User: The target is 2-oxo-4-hydroxy-4-carboxy-5-ureidoimidazoline decarboxylase from Heyndrickxia.

Target sequence: MMLTIHELNQATQDEFVEQLGGIFEHSPWIPKKAAFFRPFSSLDELHRTMVQIVENSGEDLKLALIREHPNLGERIAMSEDSVSEQKGAGLCDLTRDEYEKFKTANAQYMEKFGFPFILAVRGKNKGQIYGAMLARLDNSREEEIETALQQIYQIAYFRLEELFRTSIENERMEDHEFRSAE

Starting nanobody, numbered sequentially along the chain: EVQLLESGGGEVQPGGSLRLSCAASGFTLSDYWMSWYRQAPGKQREWVSVIFDDGSLLYAESVKGRFTISRDNAKNTLYLQMSSLRAEDTAVYYCVRIERDGVLPGGNFPQYWGQGTLVTVKP

Modelled complex:
């Protein structure tokens, strides 16, 4: 579905929440509160507002949000055919030894923290992803909750960019056609 | 029946502090989102802060770190503690009840506004 900031600002609350339902996994409370702050002037303002809503929520809501996200290490360990549409194209050509390393690190992470390993994988290769898993195993629980949230915020930004990128492209095409017809 | 009665406004020197109160009657304050707005002379109404029904808080960037919203559910009263006040904080301050489940076209939430209390920060 194509989306513009103007359309979001004019939507009903239910439409606004539905349109943004994929930005934060199964967390409709975030866009529901964000709708209050309309109108938004930009993608960046919308993103910043949603981040502030999460940052000012209680630990229970923050943990619920983290737990709604897919476990990256679990997805890697369960790789099947047709993995090319998954995040990070490099994850689809792991060797057996690399799979076992990810599986082991993921099991250690889950045992230590009790919530999924979350990483924004755009622009990262498999070595960087594995390195991040190992480095984050050294964090305290409090540090890792904050780190996981920062990754969720980055994923949300990428999802917003994708949602608005098609709308921006259509707007540019319409402007070009209008000027050409004049 | 529904009433929002603001108090605590007045004159203060730059850098001073004030505490605004909003006594609510005719409804349970914690069933709603509660907000402070302000309107400076010649300006549009401006959102200041909100407390959601779950107790989470948000502030406008211009007041973050200087203002604190809170509520006392037993007294059915909303507060705004203002510190480090500046000349640009001079405004009528309004207590606003927000329907959290209401849906209006154009992104509006139904709102009930108090009468306002004047805060003047002397130059």
């Amino acid at each position: 579905m194509m989306l513009t900031i103007h359309e979001l600002n004019q939507a009903t609350q239910d439409e606004f929440v539905e349109q943004l339902g994929g930005i934060f996994e199964h967390s409709p409370w975030i866009p529901k509160k964000a709708a209050f702050f309309r109108p938004f002037s930009s993608l960046d303002e919308l993103h910043r507002t949603m981040v502030q809503i999460v940052e000012n929520s209680g630990e229970d809501l923050k943990l619920a949000l983290i737990r709604e996200h897919p476990n990256l290490g679990e997805r890697i360990a369960m790789s099947e055919d047709s993995v090319s549409e998954q995040k990070g194209a490099g994850l689809c050509d792991l060797t057996r030894d690399e799979y076992e390393k990810f599986k082991t690190a993921n099991a250690q992470y889950m045992e230590k923290f009790g919530f999924p390993f979350i990483l924004a994988v755009r622009g990262k290769n498999k070595g960087q992803i594995y390195g991040a898993m190992l480095a984050r195993l050294d964090n305290s629980r409090e540090e890792e909750i904050e780190t996981a949230l920062q990754q969720i915020y980055q994923i949300a930004y990428f999802r917003l960019e994708e949602l608005f990128r098609t709308s921006i492209e259509n707007e540019r095409m319409e402007d070009h056609e209008f000027r050409s017809a004049e | 029946e529904v009433q929002l009665l603001e108090s605590g406004g007045g004159e203060v020197q730059p850098g001073g502090s004030l505490r605004l109160s909003c006594a609510a009657s005719g409804f349970t304050l914690s069933d709603y989102w509660m907000s402070w707005y302000r309107q400076a002379p010649g300006k549009q109404r401006e959102w200041v802060s909100v407390i959601f029904d779950d107790g989470s808080l948000l502030y406008a960037e211009s007041v973050k770190g200087r203002f604190t919203i809170s509520r006392d559910n037993a007294k059915n009263t909303l507060y705004l503690q203002m510190s480090s006040l500046r000349a640009e904080d001079t405004a009528v301050y309004y207590c606003v009840r927000i329907e959290r489940d209401g849906v209006l076209p154009g992104g509006n939430f139904p709102q009930y506004w108090g009468q306002g209390t004047l805060v003047t920060v002397k130059p």

All structures and binding outcomes here are predictions from modeled complexes, not measurements.

Would F109T hurt the binder's grip on the target?

Expert: Yes, it is predicted to weaken binding. Phe109, in the binder's CDR3 loop, rests against the target's Gln13, Ala35 and Phe36. Threonine keeps no stable contact, probably because it is too short to fill the ring's place.

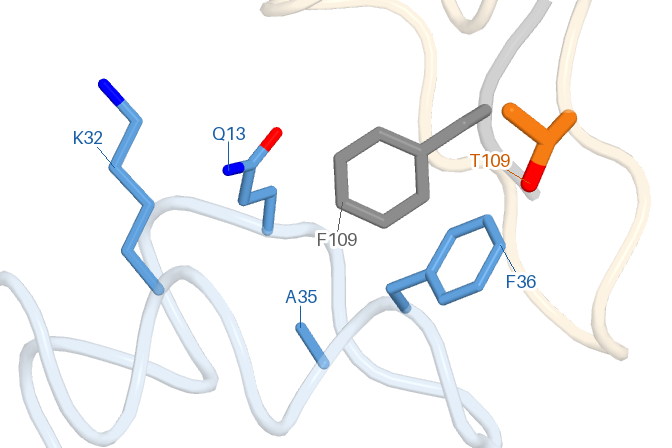
F109T beside target Gln13, Lys32, Ala35 and Phe36, with the old side chain gray, the new one orange and target residues blue. In every panel, a dashed line is a polar contact in that particular model; a bond that most other predictions lack is treated as absent in the text.

User: Choose one label for L58T: beneficial, detrimental, or neutral.

Expert: Neutral, by prediction. Leu58 in CDR2 touches target Phe37, Gln52, Ile53 and Asn56, while threonine reaches only Phe37. The contacts don't explain why that loss costs so little. The starting design remains the reference.

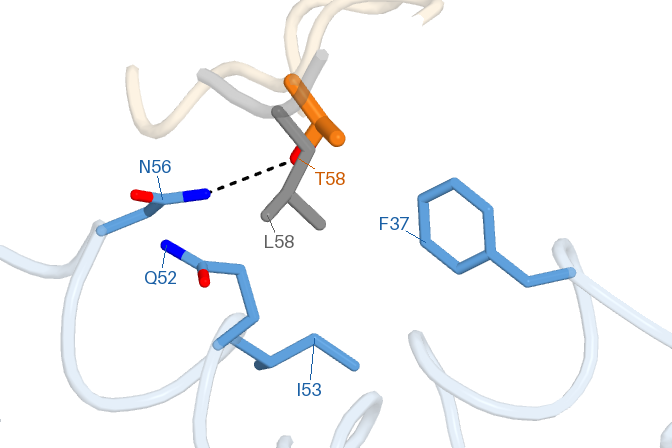
L58T with target Phe37, Gln52, Ile53 and Asn56.

User: If the reference acquires F52D, which direction would binding move?

Expert: Sharply downward, the prediction says. Phe52 in CDR2 lies against target Lys33 and Phe37. With aspartate, the binder cannot be placed reliably, so its new contacts are unknown. A small, charged group presumably cannot replace a ring covering nonpolar surface, even with a lysine nearby.

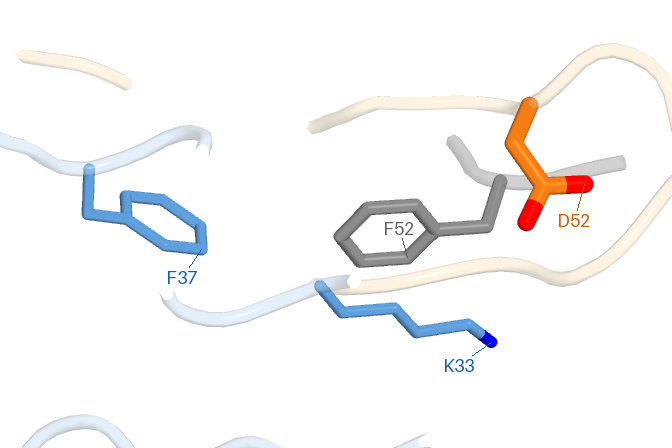
F52D with target Lys33 and Phe37.

User: Does L58M improve binding, or is it a liability?

Expert: It improves predicted binding, and this design becomes the reference. Methionine meets the same target residues as leucine: Phe37, Gln52, Ile53 and Asn56. Its longer, unbranched chain may simply fit this helical surface more comfortably.

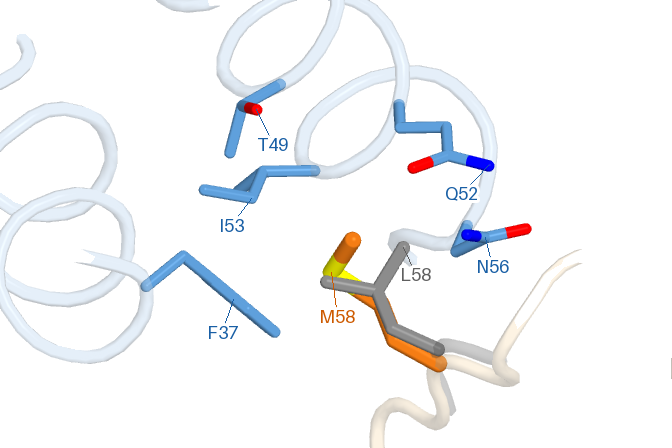
L58M with target Phe37, Thr49, Gln52, Ile53 and Asn56.

User: Would W33L+G102D loosen the binder's hold?

Expert: Yes, weaker binding is expected. Trp33 in CDR1 spans target Lys32, Lys33 and Phe36, whereas leucine only grazes Phe36. In CDR3, Gly102's backbone hydrogen bond to target Gln13 gives way to one between Asp102 and target Asp14, bringing two negative charges together.

Three other links disappear: binder Arg100's backbone hydrogen bond to target Gln13, binder Asp101's salt bridge to target Lys32, and binder Gly107's backbone hydrogen bond to target Arg38. Either substitution could be responsible.

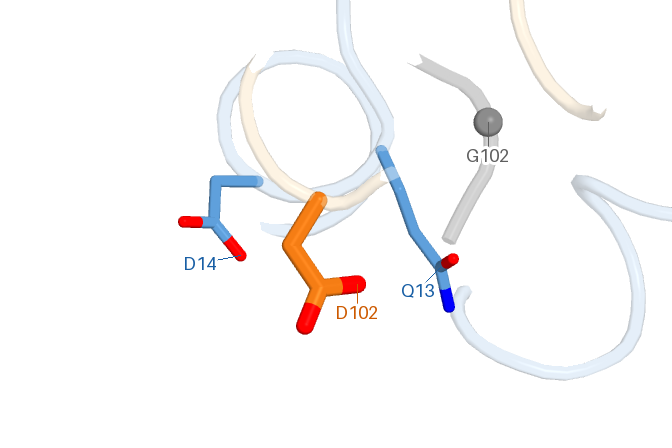
G102D with target Gln13 and Asp14, the old binder overlaid on the new pose.

User: Is W33L+I98K beneficial, detrimental, or neutral?

Expert: Strongly detrimental in the model. Leu33 again gives up tryptophan's broad contact, and the same three links vanish. Lys98 in CDR3 touches target Phe36 as isoleucine does, but may pay for bringing a charge into nonpolar surroundings. New contacts from binder Phe52 to target Phe36 and binder Phe109 to target Arg38 don't compensate. Neither substitution is tested alone.

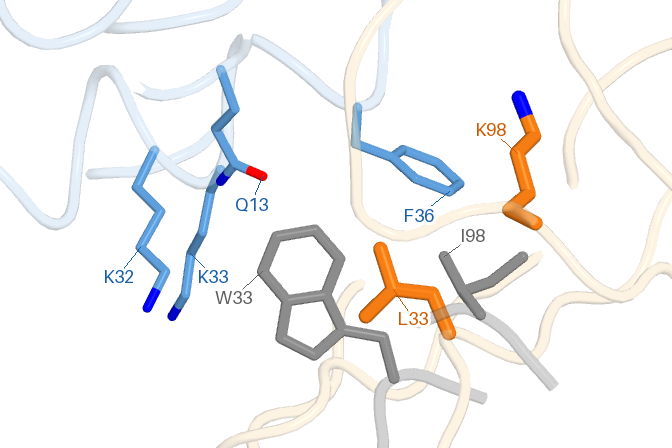
W33L+I98K with target Gln13, Lys32, Lys33 and Phe36.

User: Which way would binding move with F52L+F109Y?

Expert: Far downward, by prediction. Leu52 touches target Lys32 and Lys33 but misses Phe37, and Tyr109 holds none of phenylalanine's contacts steadily. The binder shifts, separating its Trp33 from target Lys33 and breaking the salt bridges from its Asp54 and Asp101 to target Lys33 and Lys32. The lost ring, the added hydroxyl or both may disturb the fit.

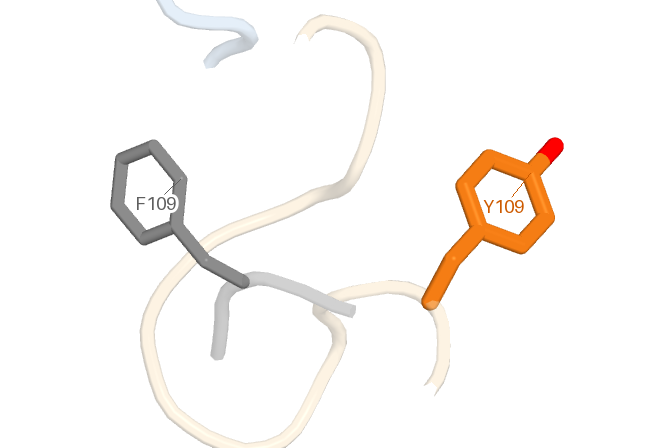
F109Y, with the old binder overlaid on the new pose.

User: Does M58F+G102L improve binding, or is it a liability?

Expert: Neither; it is predicted to be neutral. Phe58 covers the same four target residues as methionine, suggesting room for a ring. Leu102 loses glycine's backbone hydrogen bond to target Gln13 and finds no lasting replacement. The effects could be small or could cancel, and the reference stays.

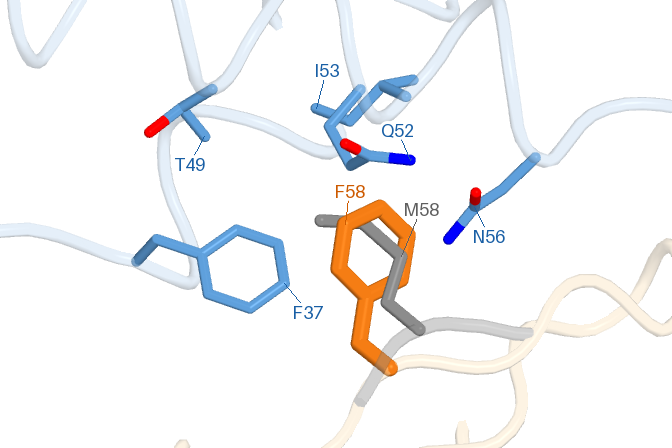
M58F with target Phe37, Thr49, Gln52, Ile53 and Asn56.

User: Would V103S hurt the binder's grip?

Expert: No, it is predicted to improve it. In the reference, Val103 in CDR3 has no consistent target contact, and serine just brushes target Thr12 and Asp14. The larger changes are nearby: binder Arg100 settles against target Lys32, while binder Asp101 and Gly102 gain backbone hydrogen bonds to target Gln13 and Thr12, respectively.

A small polar residue may let the loop sit better. The three links lost in the W33L designs go here too, so they appear dispensable. The reference now carries L58M+V103S.

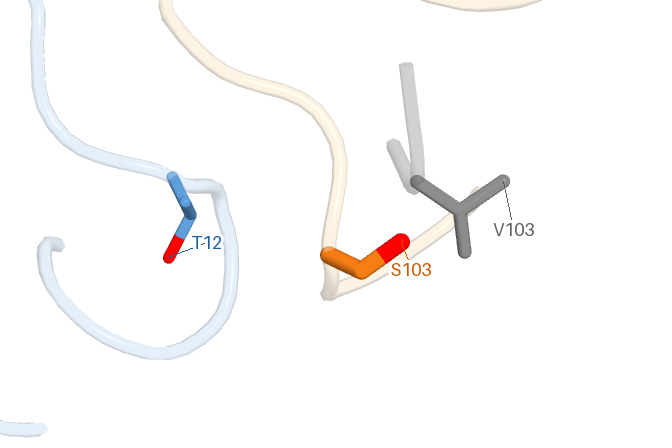
V103S with target Thr12, the old binder overlaid on the new pose.

User: Choose a label for N108Q: beneficial, detrimental, or neutral.

Expert: Neutral, as modeled. Asn108 in CDR3 hardly reaches target Gln13, and glutamine gains a backbone hydrogen bond to it. That bond may merely replace one with water, and the substitution is not kept.

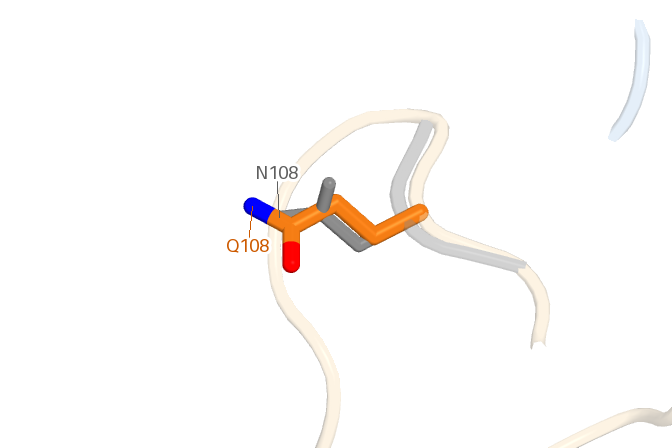
N108Q in the binder.

User: Suppose the reference acquires D54E. Where does binding go?

Expert: Probably nowhere; the prediction stays flat. Both acids at this CDR2 position form a salt bridge with target Lys33. The longer glutamate also reaches target Leu61, with no evident benefit, so Asp54 stays.

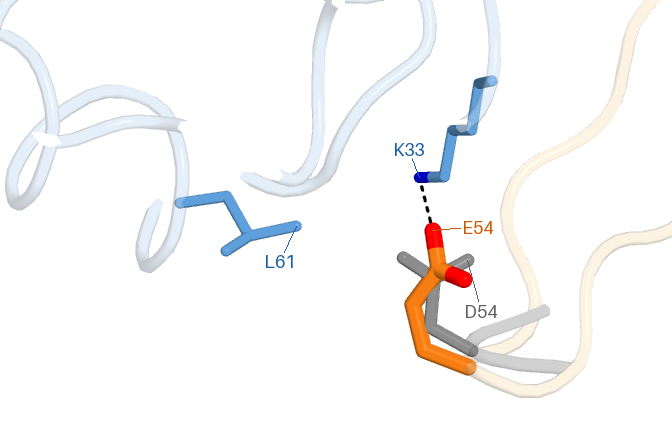
D54E with target Lys33 and Leu61.

User: Is P105N+F109H an improvement or a liability?

Expert: A predicted liability. In CDR3, Pro105 skims target Gln10, Ala11 and Thr12, and asparagine makes similarly faint contact with target Asn9, Ala11 and Arg38. His109 loses phenylalanine's packing against target Gln13, Ala35 and Phe36. Binder Arg100 also leaves target Lys32, and binder Gly102 loses its hydrogen bonds to target Thr12 and Asp14. The result echoes F109T, though removing proline's stiffness may contribute.

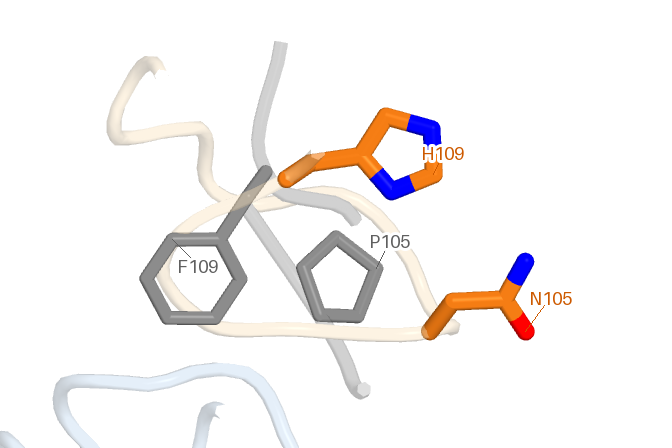
P105N+F109H, with the old binder overlaid on the new pose.

User: Would L57V+D101G weaken the binder's hold?

Expert: No, binding is expected to hold steady. Position 57 in CDR2 keeps its hydrogen bond to target Asn56, and position 101 keeps its own to target Gln13. Both use the backbone, which may explain the tolerance. Binder Met58, Arg100 and Gly102 lose contacts with target Gln52, Lys32 and Thr12, respectively, at no apparent net cost. The reference is unchanged.

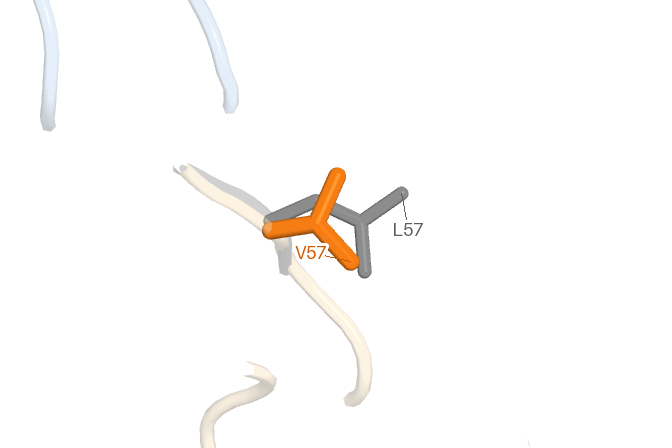
L57V in the binder.

User: Which label fits I98N: beneficial, detrimental, or neutral?

Expert: Neutral, according to the prediction. Asparagine still lies against target Phe36, although binder Met58 loses touch with target Gln52. Position 98 apparently accepts an uncharged polar residue of similar size, but the reference keeps isoleucine.

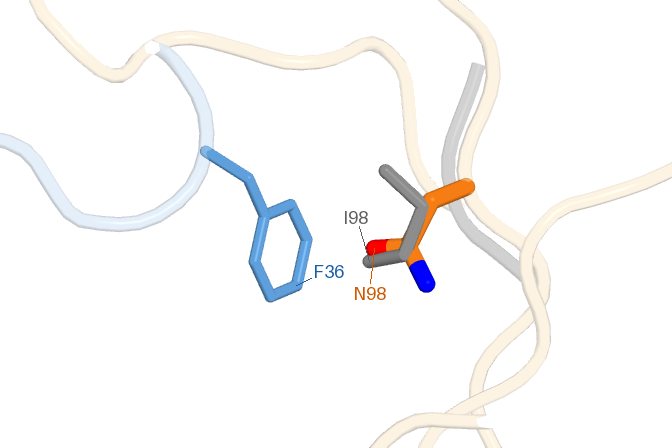
I98N with target Phe36.

User: With V50L+S56I added to the reference, which direction would binding move?

Expert: Upward, the prediction says, making this design the new reference. Both positions are in CDR2. Leu50 touches target Phe36, as valine does. Ile56 trades serine's hydrogen bond to target Lys33 for packing against target Trp29, Lys33, Asn56 and Ser57, while binder Trp33 loses contact with target Phe36. The wider nonpolar coverage plausibly helps, but neither substitution can be credited alone.

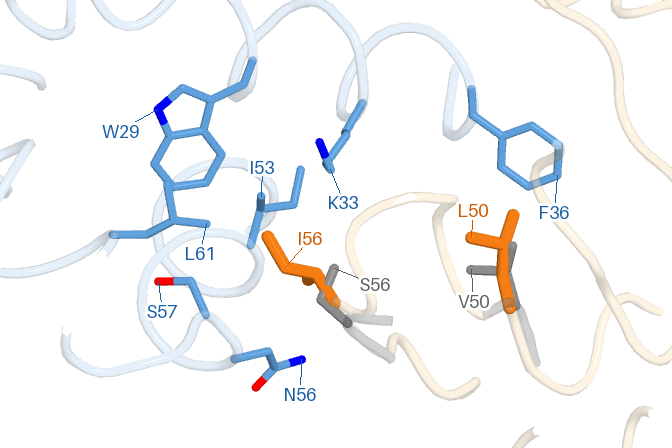
V50L+S56I with target Trp29, Lys33, Phe36, Ile53, Asn56, Ser57 and Leu61.

User: Which design is best overall?

Expert: The one carrying V50L+S56I+L58M+V103S. It is predicted to bind far better than the start, and its interface is modeled with confidence.

Its sequence: EVQLLESGGGEVQPGGSLRLSCAASGFTLSDYWMSWYRQAPGKQREWVSLIFDDGILMYAESVKGRFTISRDNAKNTLYLQMSSLRAEDTAVYYCVRIERDGSLPGGNFPQYWGQGTLVTVKP

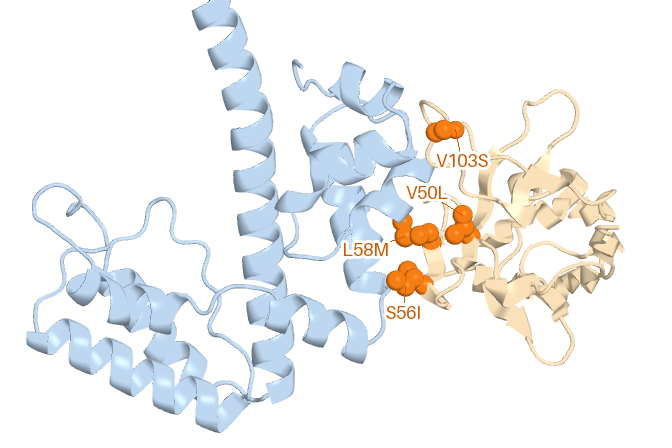
The whole final complex, with the target pale blue, the binder pale orange and the side chains of V50L+S56I+L58M+V103S as orange spheres.

User: What does this target want from a binder?

Expert: The predictions favor nonpolar coverage of the target's helical surface around Lys33, Phe36 and Phe37. Binder Phe52 and Phe109 have the clearest support, since every design replacing either fares worse. Trp33 probably matters too, though it only changes alongside other residues. Framework Trp47, Leu50 and Ile98 complete the packing around target Phe36.

In CDR2, the predictions favor methionine at 58, and isoleucine at 56 paired with Leu50. Either acid at 54 can pair with target Lys33. CDR3 holds the target's Ala11 to Asp14 stretch largely through backbone hydrogen bonds, and does better with serine than valine at 103.

The predictions argue against aspartate at 52 and threonine at 109. With less certainty, because the evidence comes from paired substitutions, they also disfavor leucine at 33 or 52, polar rings at 109, lysine at 98, and an acid at 102 beside target Asp14.